Side-chain changes in a nanobody designed against FlbT

The target is the flagellum biosynthesis repressor protein FlbT from Alphaproteobacteria.

Target sequence: MALKLSLKPGEKFVVNGAVIANGDRRSSLVIQNKVSILREKDIMRQEDVNTPARRIYFPIMLCYLDPDSRAKYIEEFMTRMTEFMSVVEDPEAKARCIEISADVMNSNYYRALMTCKKLFDYEKKRLEYVP

Starting nanobody, numbered sequentially rather than by an antibody scheme: QVQLVESGGGLVQPGGSLRLSCAASGFTDGYPVAGWFRQDPGKEREFVAALNVINGKAAYADSVKGRFTISRDNAKNTLYLQMNNPKPEDTAVYYCARSTWFFISGSPSEYDYWGQGTQVTVSS

Nothing here is measured: all structures and effects on binding are computed predictions.

Trial 1 makes D29→T in CDR1 and N55→I in CDR2. D29 grazes the target's Q46, and N55 hydrogen-bonds to the target's D66. Once both changes are made, the binder is predicted to grip far more loosely than the starting design, which remains the baseline. No reliable pose emerges. Isoleucine cannot form the side-chain bond to D66, a plausible cause, although D29→T may contribute.

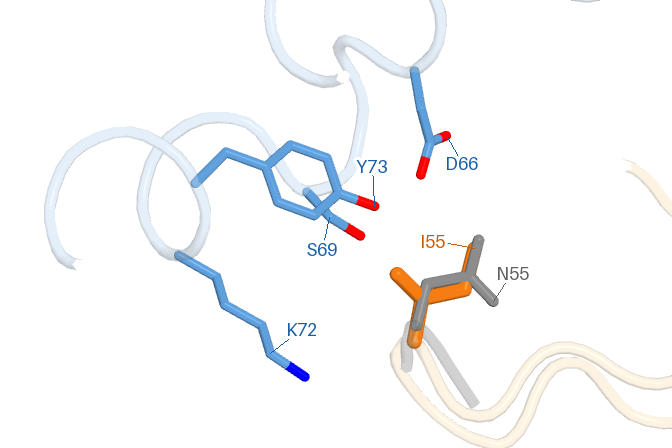
N55→I, laid onto the earlier pose near D66 and K72, with the old side chain gray, the new one orange and target residues blue. Each close-up shows one of several predicted models, with close polar atoms joined by dashes; a bond that most other predictions lack is treated as absent in the text.

Trial 2 makes G30→N in CDR1, where glycine brushes the target's Q46 and E47, and G56→N in CDR2, where it has no steady contact. With these changes, the binder is expected to rank alongside the baseline, which is retained. N30 rests against E47 and N56 finds no partner, so the added contact appears to bring little here.

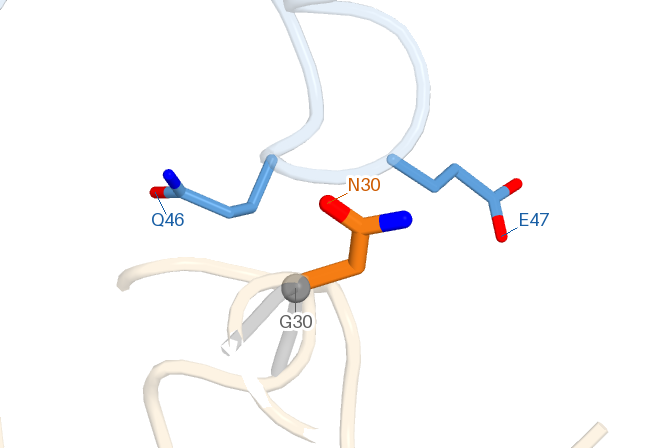
G30→N beside the target's Q46 and E47.

Trial 3 makes W101→F and F102→P in CDR3. W101 lies against the target's V19, I43 and R45, and F102 against its L62 and D66. The pair strengthens predicted binding and enters the baseline. F101 keeps the tryptophan's partners and adds V14, while P102 meets F58 and L62. The binder's I54 also gains F58 and L62, and its F103 gains L62. Smaller rings may let both loops settle onto this hydrophobic surface, but neither change can be credited alone.

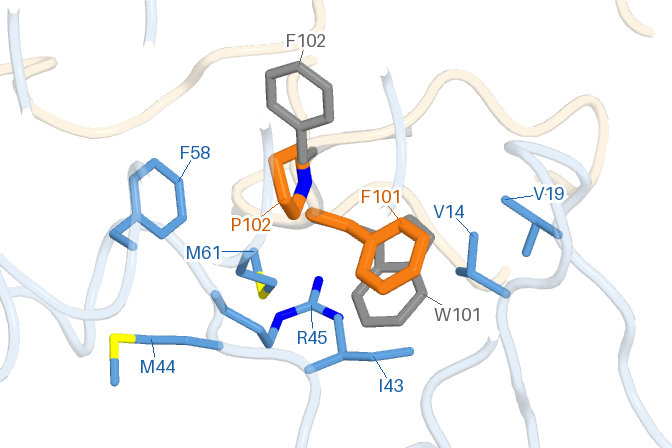
W101→F and F102→P among the target's V14, V19, I43, R45 and F58.

Trial 4 makes T100→S in CDR3. T100 hydrogen-bonds to the target's R45, touches E47 and pairs backbone to backbone with Q46. Once this change is made, the modelled grip is far tighter, and the variant becomes the baseline. S100 keeps the backbone pairing, lies against R45 and E47, and hydrogen-bonds to the backbone of Q46 and E47. The binder's G30 and Y31 gain hydrogen bonds to E47, although F101 loses R45 and P102 loses L62. Removing threonine's methyl group probably allows a closer fit that also draws in CDR1.

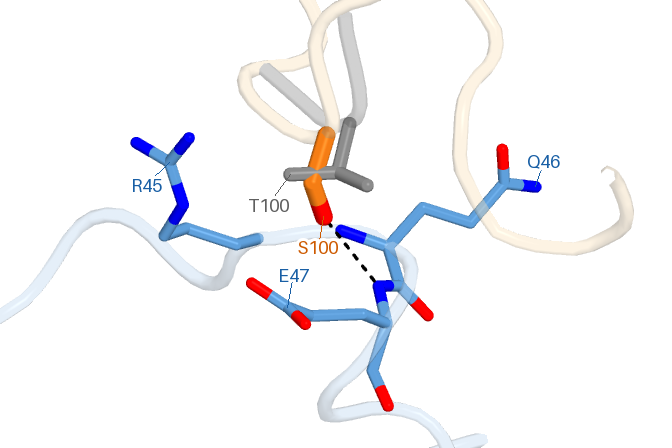
T100→S beside the target's R45, Q46 and E47.

Trial 5 makes G30→W and P32→Q in CDR1. G30 shares a backbone hydrogen bond with the target's E47, and P32 rests on its Q46. With these changes, the binder is predicted to rank far below the baseline, and both are dropped. Each new residue bonds to Q46 through its backbone, but the binder loses the Y31 bond to E47, the I54 contact with F58 and the F101 contact with V14. Added bulk or the loss of proline's rigidity may displace the loop.

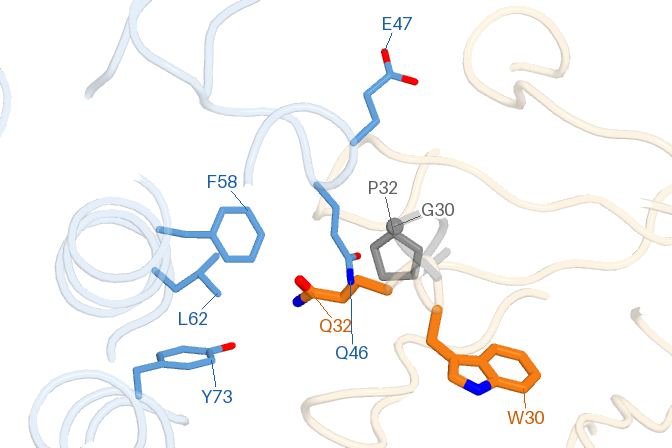
G30→W and P32→Q near the target's Q46, E47 and F58.

Trial 6 makes G30→N, again at the glycine bonded to the target's E47, and V53→T in CDR2, where valine grazes the target's K72. The pair improves computed binding and is carried forward. N30 lies against E47 in place of the backbone bond, and T53 has no steady partner. The binder's Y31 loses its packing against E47, and F101 loses V14. These contacts do not explain the gain, and neither change is isolated.

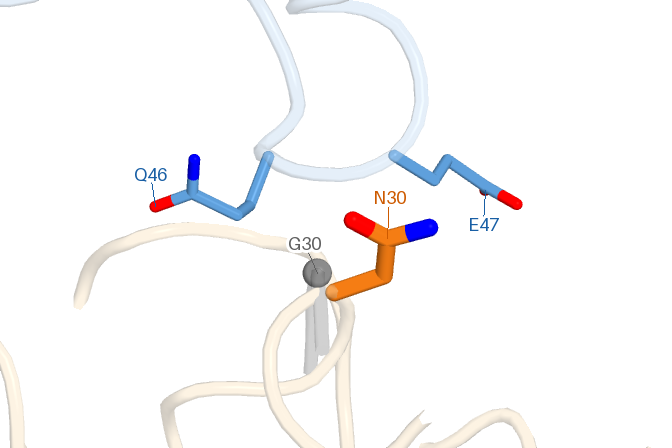
G30→N next to the target's Q46 and E47.

Trial 7 makes F101→W and P102→F, restoring the original residues. F101 contacts the target's V19 and I43, and P102 its F58. Once they are replaced, the binder is expected to hold more loosely, so the baseline stands. W101 meets I43 and R45, and F102 meets L62 and D66. The binder's I54 loses F58 and Y73, and F103 loses L62. As trial 3 suggests, the larger pair seems to keep its neighbors off the hydrophobic surface.

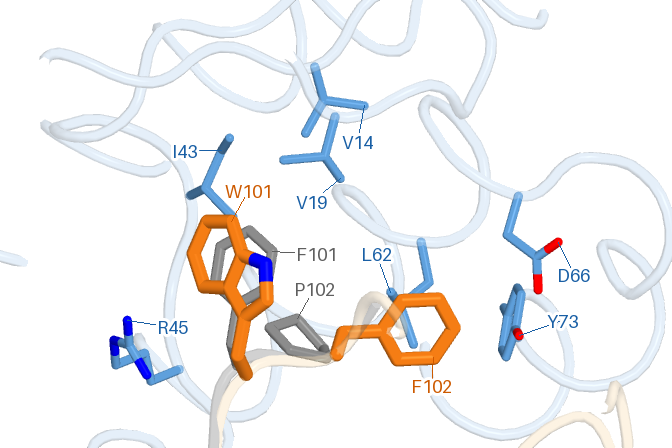
F101→W and P102→F near the target's V19, I43, R45, L62 and D66.

Trial 8 makes F101→D, replacing the ring that sits on the target's V19 and I43. With this change, the predicted rank falls far below the baseline, and it is discarded. The model finds no dependable pose. Aspartate probably fails to cover these nonpolar side chains, and its charge would be costly to bury against them.

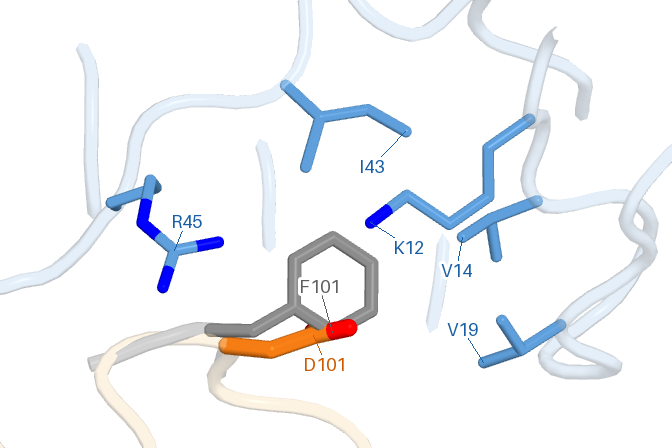
F101→D, laid onto the earlier pose near the target's V19, I43 and R45.

Trial 9 makes N30→P and S100→D. N30 touches the target's E47, while S100 lies against R45 and E47 and pairs with the Q46 backbone. The combination greatly weakens predicted binding and is not kept. D100 preserves the pairing but brings a negative charge close to E47. P30 only skims Q46, and the binder's Y31 loses its bond to E47. Both charge repulsion and a distorted CDR1 may contribute.

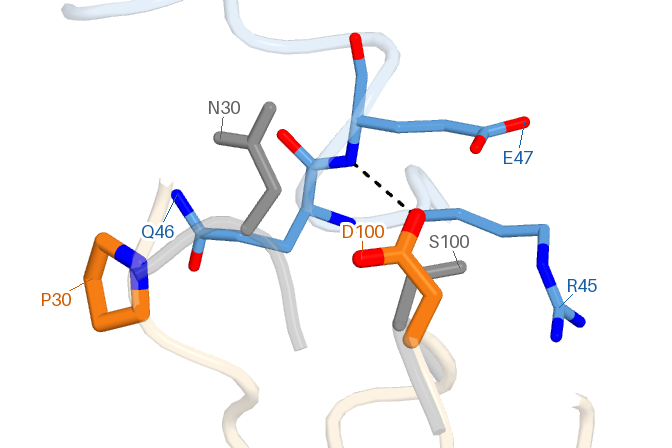
N30→P and S100→D beside the target's R45, Q46 and E47.

Trial 10 makes S100→L and F103→D in CDR3. S100 adjoins the target's R45, Q46 and E47, and F103 covers its V14, V19, L62 and L65. Once both are changed, the computed grip is far looser, and the baseline is unchanged. No credible pose is found. Leucine may crowd a tight polar site, and aspartate puts a charge on a hydrophobic patch; either could account for the loss.

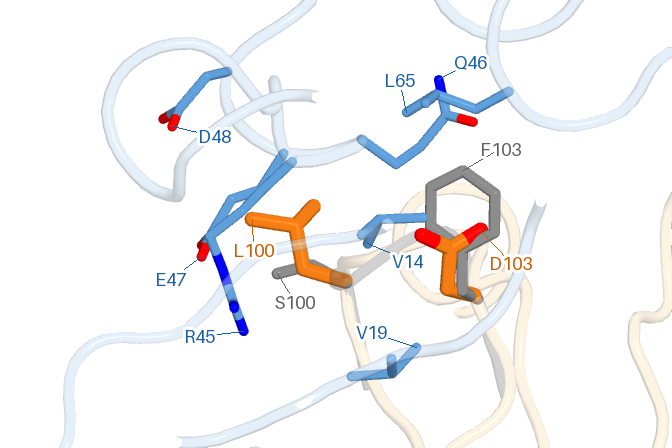
S100→L and F103→D, laid onto the earlier pose near the target's V14, V19, R45, Q46, E47 and L65.

Trial 11 makes Y31→V in CDR1 and N55→D in CDR2. Y31 hydrogen-bonds to the target's E47, and N55 to its D66. With these changes, the binder is expected to rank far below the baseline, and neither is adopted. V31 has no steady contact, D55 places like charges together at D66, and the binder's F103 loses L62. The loss probably reflects the removal of hydrogen-bond donors facing acidic residues, though each change's share is unknown.

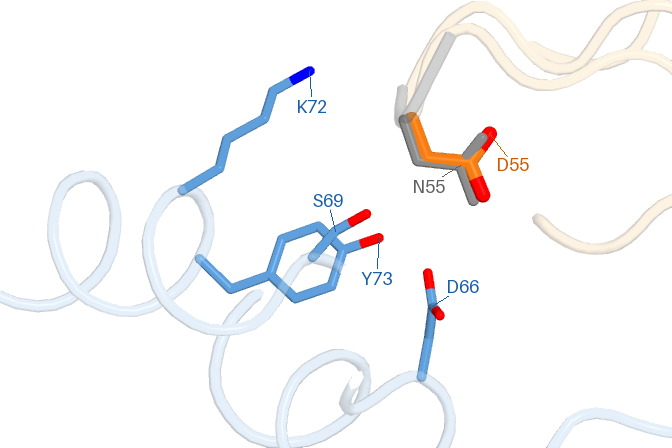
N55→D near the target's D66, S69 and K72.

Trial 12 makes G56→D in CDR2 and S105→T in CDR3, where neither original residue steadily touches the target. The pair leaves predicted binding about as it is, and the baseline is retained. D56 forms a salt bridge with the target's K72, while T105 remains without a partner. A bridge at the rim may do little more than replace interactions with water.

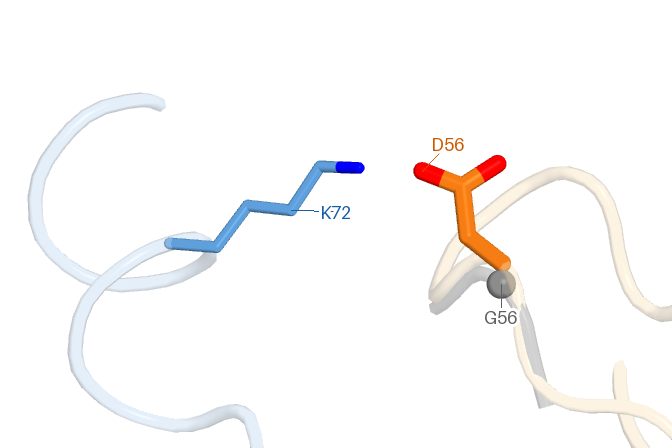
G56→D with the target's K72.

Trial 13 makes Y31→R and P102→T. Y31 bonds to the target's E47, and P102 rests on its F58. Once these changes are made, the binder is predicted to grip far more loosely, and both are set aside. No trustworthy pose results. Arginine could in principle pair with E47 but differs from tyrosine in shape, and threonine lacks proline's hold on the loop backbone. Either may be responsible.

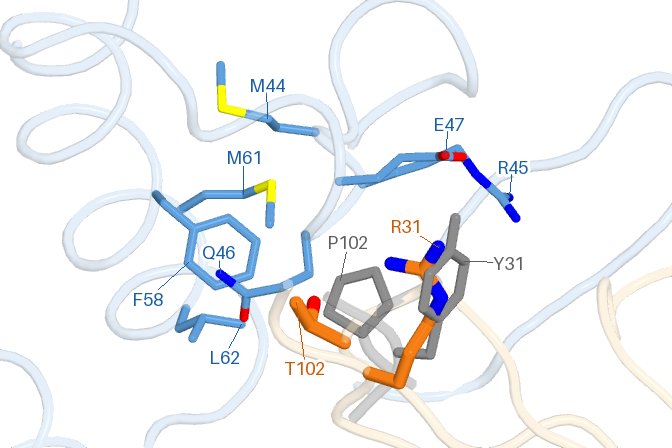
Y31→R and P102→T, laid onto the earlier pose near the target's Q46, E47, F58 and L62.

Trial 14 makes S100→D alone, at the serine beside the target's R45, Q46 and E47. With this change, the modelled rank is below the baseline, so serine stays. D100 forms a salt bridge with R45, but the binder's D112 loses its own, and I54 loses the target's Y73. The new charge also sits near E47. Aspartate thus seems to trade one bridge for another in a site suited to a smaller, neutral residue. The larger drop in trial 9 suggests that N30→P adds its own cost.

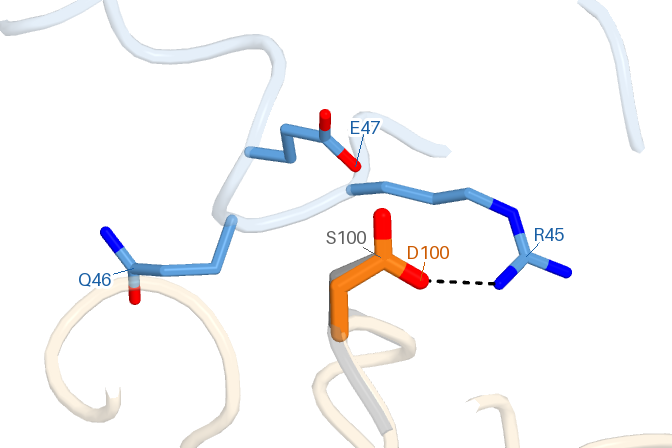
S100→D near the target's R45, Q46 and E47.

Trial 15 makes Y31→E, at the tyrosine bonded to the target's E47, and E110→W in CDR3, where glutamate forms a salt bridge with the target's K12. The pair sharply weakens computed binding and is dropped. E31 has no steady partner, and W110 lies against K12 and V19. The new packing apparently cannot make up for the lost hydrogen bond and salt bridge.

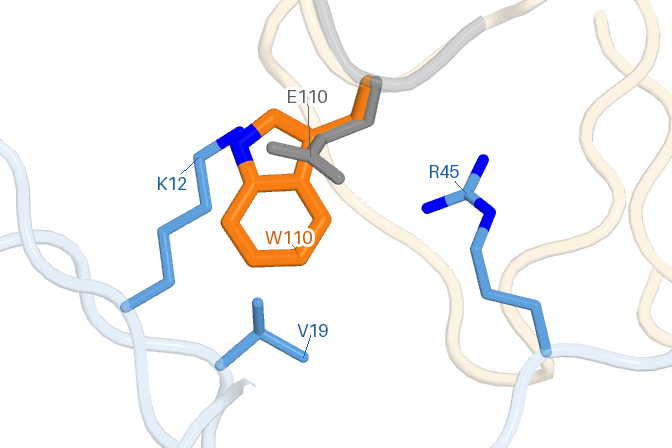
E110→W near the target's K12, V19 and R45.

Trial 16 makes F103→S, replacing the ring that spans the target's V14, V19, L62 and L65. Once this change is made, the expected grip is looser, and the baseline holds. S103 only brushes V19. The binder's F101 picks up R45, but serine is probably too small and polar to cover the vacated patch.

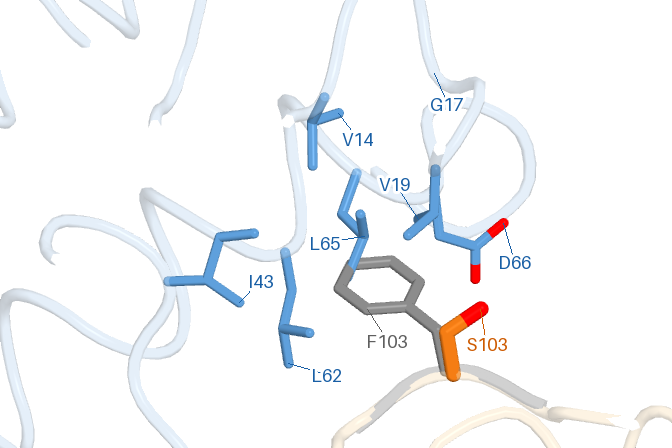
F103→S among the target's V14, V19, L62 and L65.

Trial 17 makes I54→M in CDR2 and I104→T in CDR3. I54 contacts the target's F58 and Y73, and I104 grazes its V19. With these changes, the binder is predicted to rank below the baseline, and neither is kept. M54 meets F58 and L62 and bonds through its backbone to K72, but leaves Y73. T104 still skims V19, and the binder's F103 loses L62. Flexible methionine may fit less well than isoleucine, though I104→T could also matter.

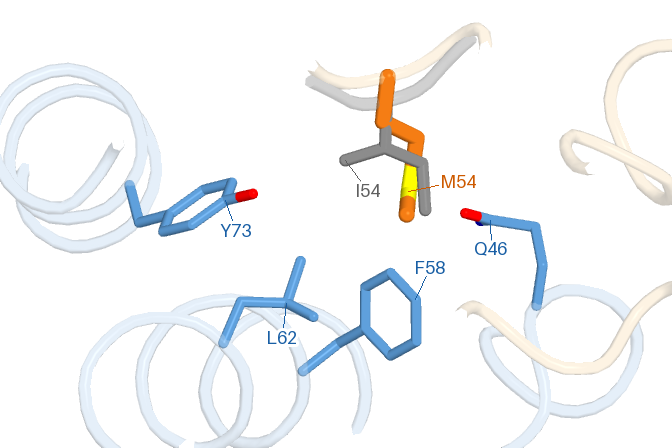
I54→M near the target's F58, L62 and Y73.

The best design is the baseline from trial 6, carrying G30→N, V53→T, T100→S, W101→F and F102→P. It has a confidently modelled interface and is predicted to bind far better than the start.

Final sequence: QVQLVESGGGLVQPGGSLRLSCAASGFTDNYPVAGWFRQDPGKEREFVAALNTINGKAAYADSVKGRFTISRDNAKNTLYLQMNNPKPEDTAVYYCARSSFPFISGSPSEYDYWGQGTQVTVSS

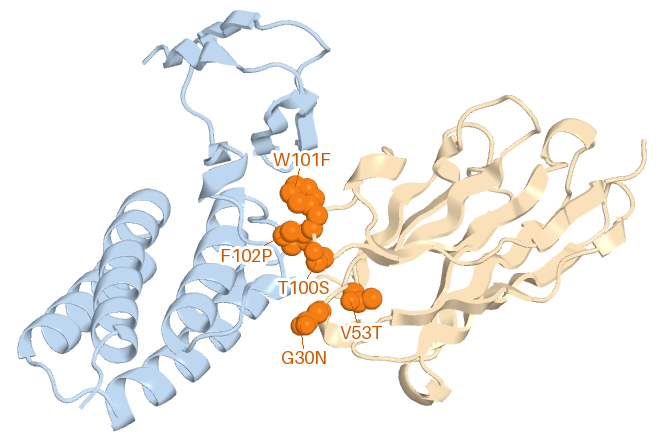
The final complex, with the target pale blue, the binder pale orange and side chains that differ from the start as orange spheres.

The predictions favor a binder that covers FlbT's hydrophobic surface with compact nonpolar side chains: F101 on the target's V19 and I43, F103 on V14, V19, L62 and L65, P102 on F58, and I54 on F58 and Y73. They also favor a small, neutral serine at binder position 100, paired with the target's Q46 backbone, with P32 resting on Q46.

Around this core, the favored design offers the hydrogen-bond donors Y31 and N55 to the target's E47 and D66. Its K57 pairs with the target's D66 and D68, E110 with K12, and D112 with R45. Most of these are never changed singly, so their individual worth is uncertain. The predictions disfavor acidic or small polar residues on the hydrophobic patch, side chains larger than serine at position 100, and new negative charges facing the target's E47 or D66.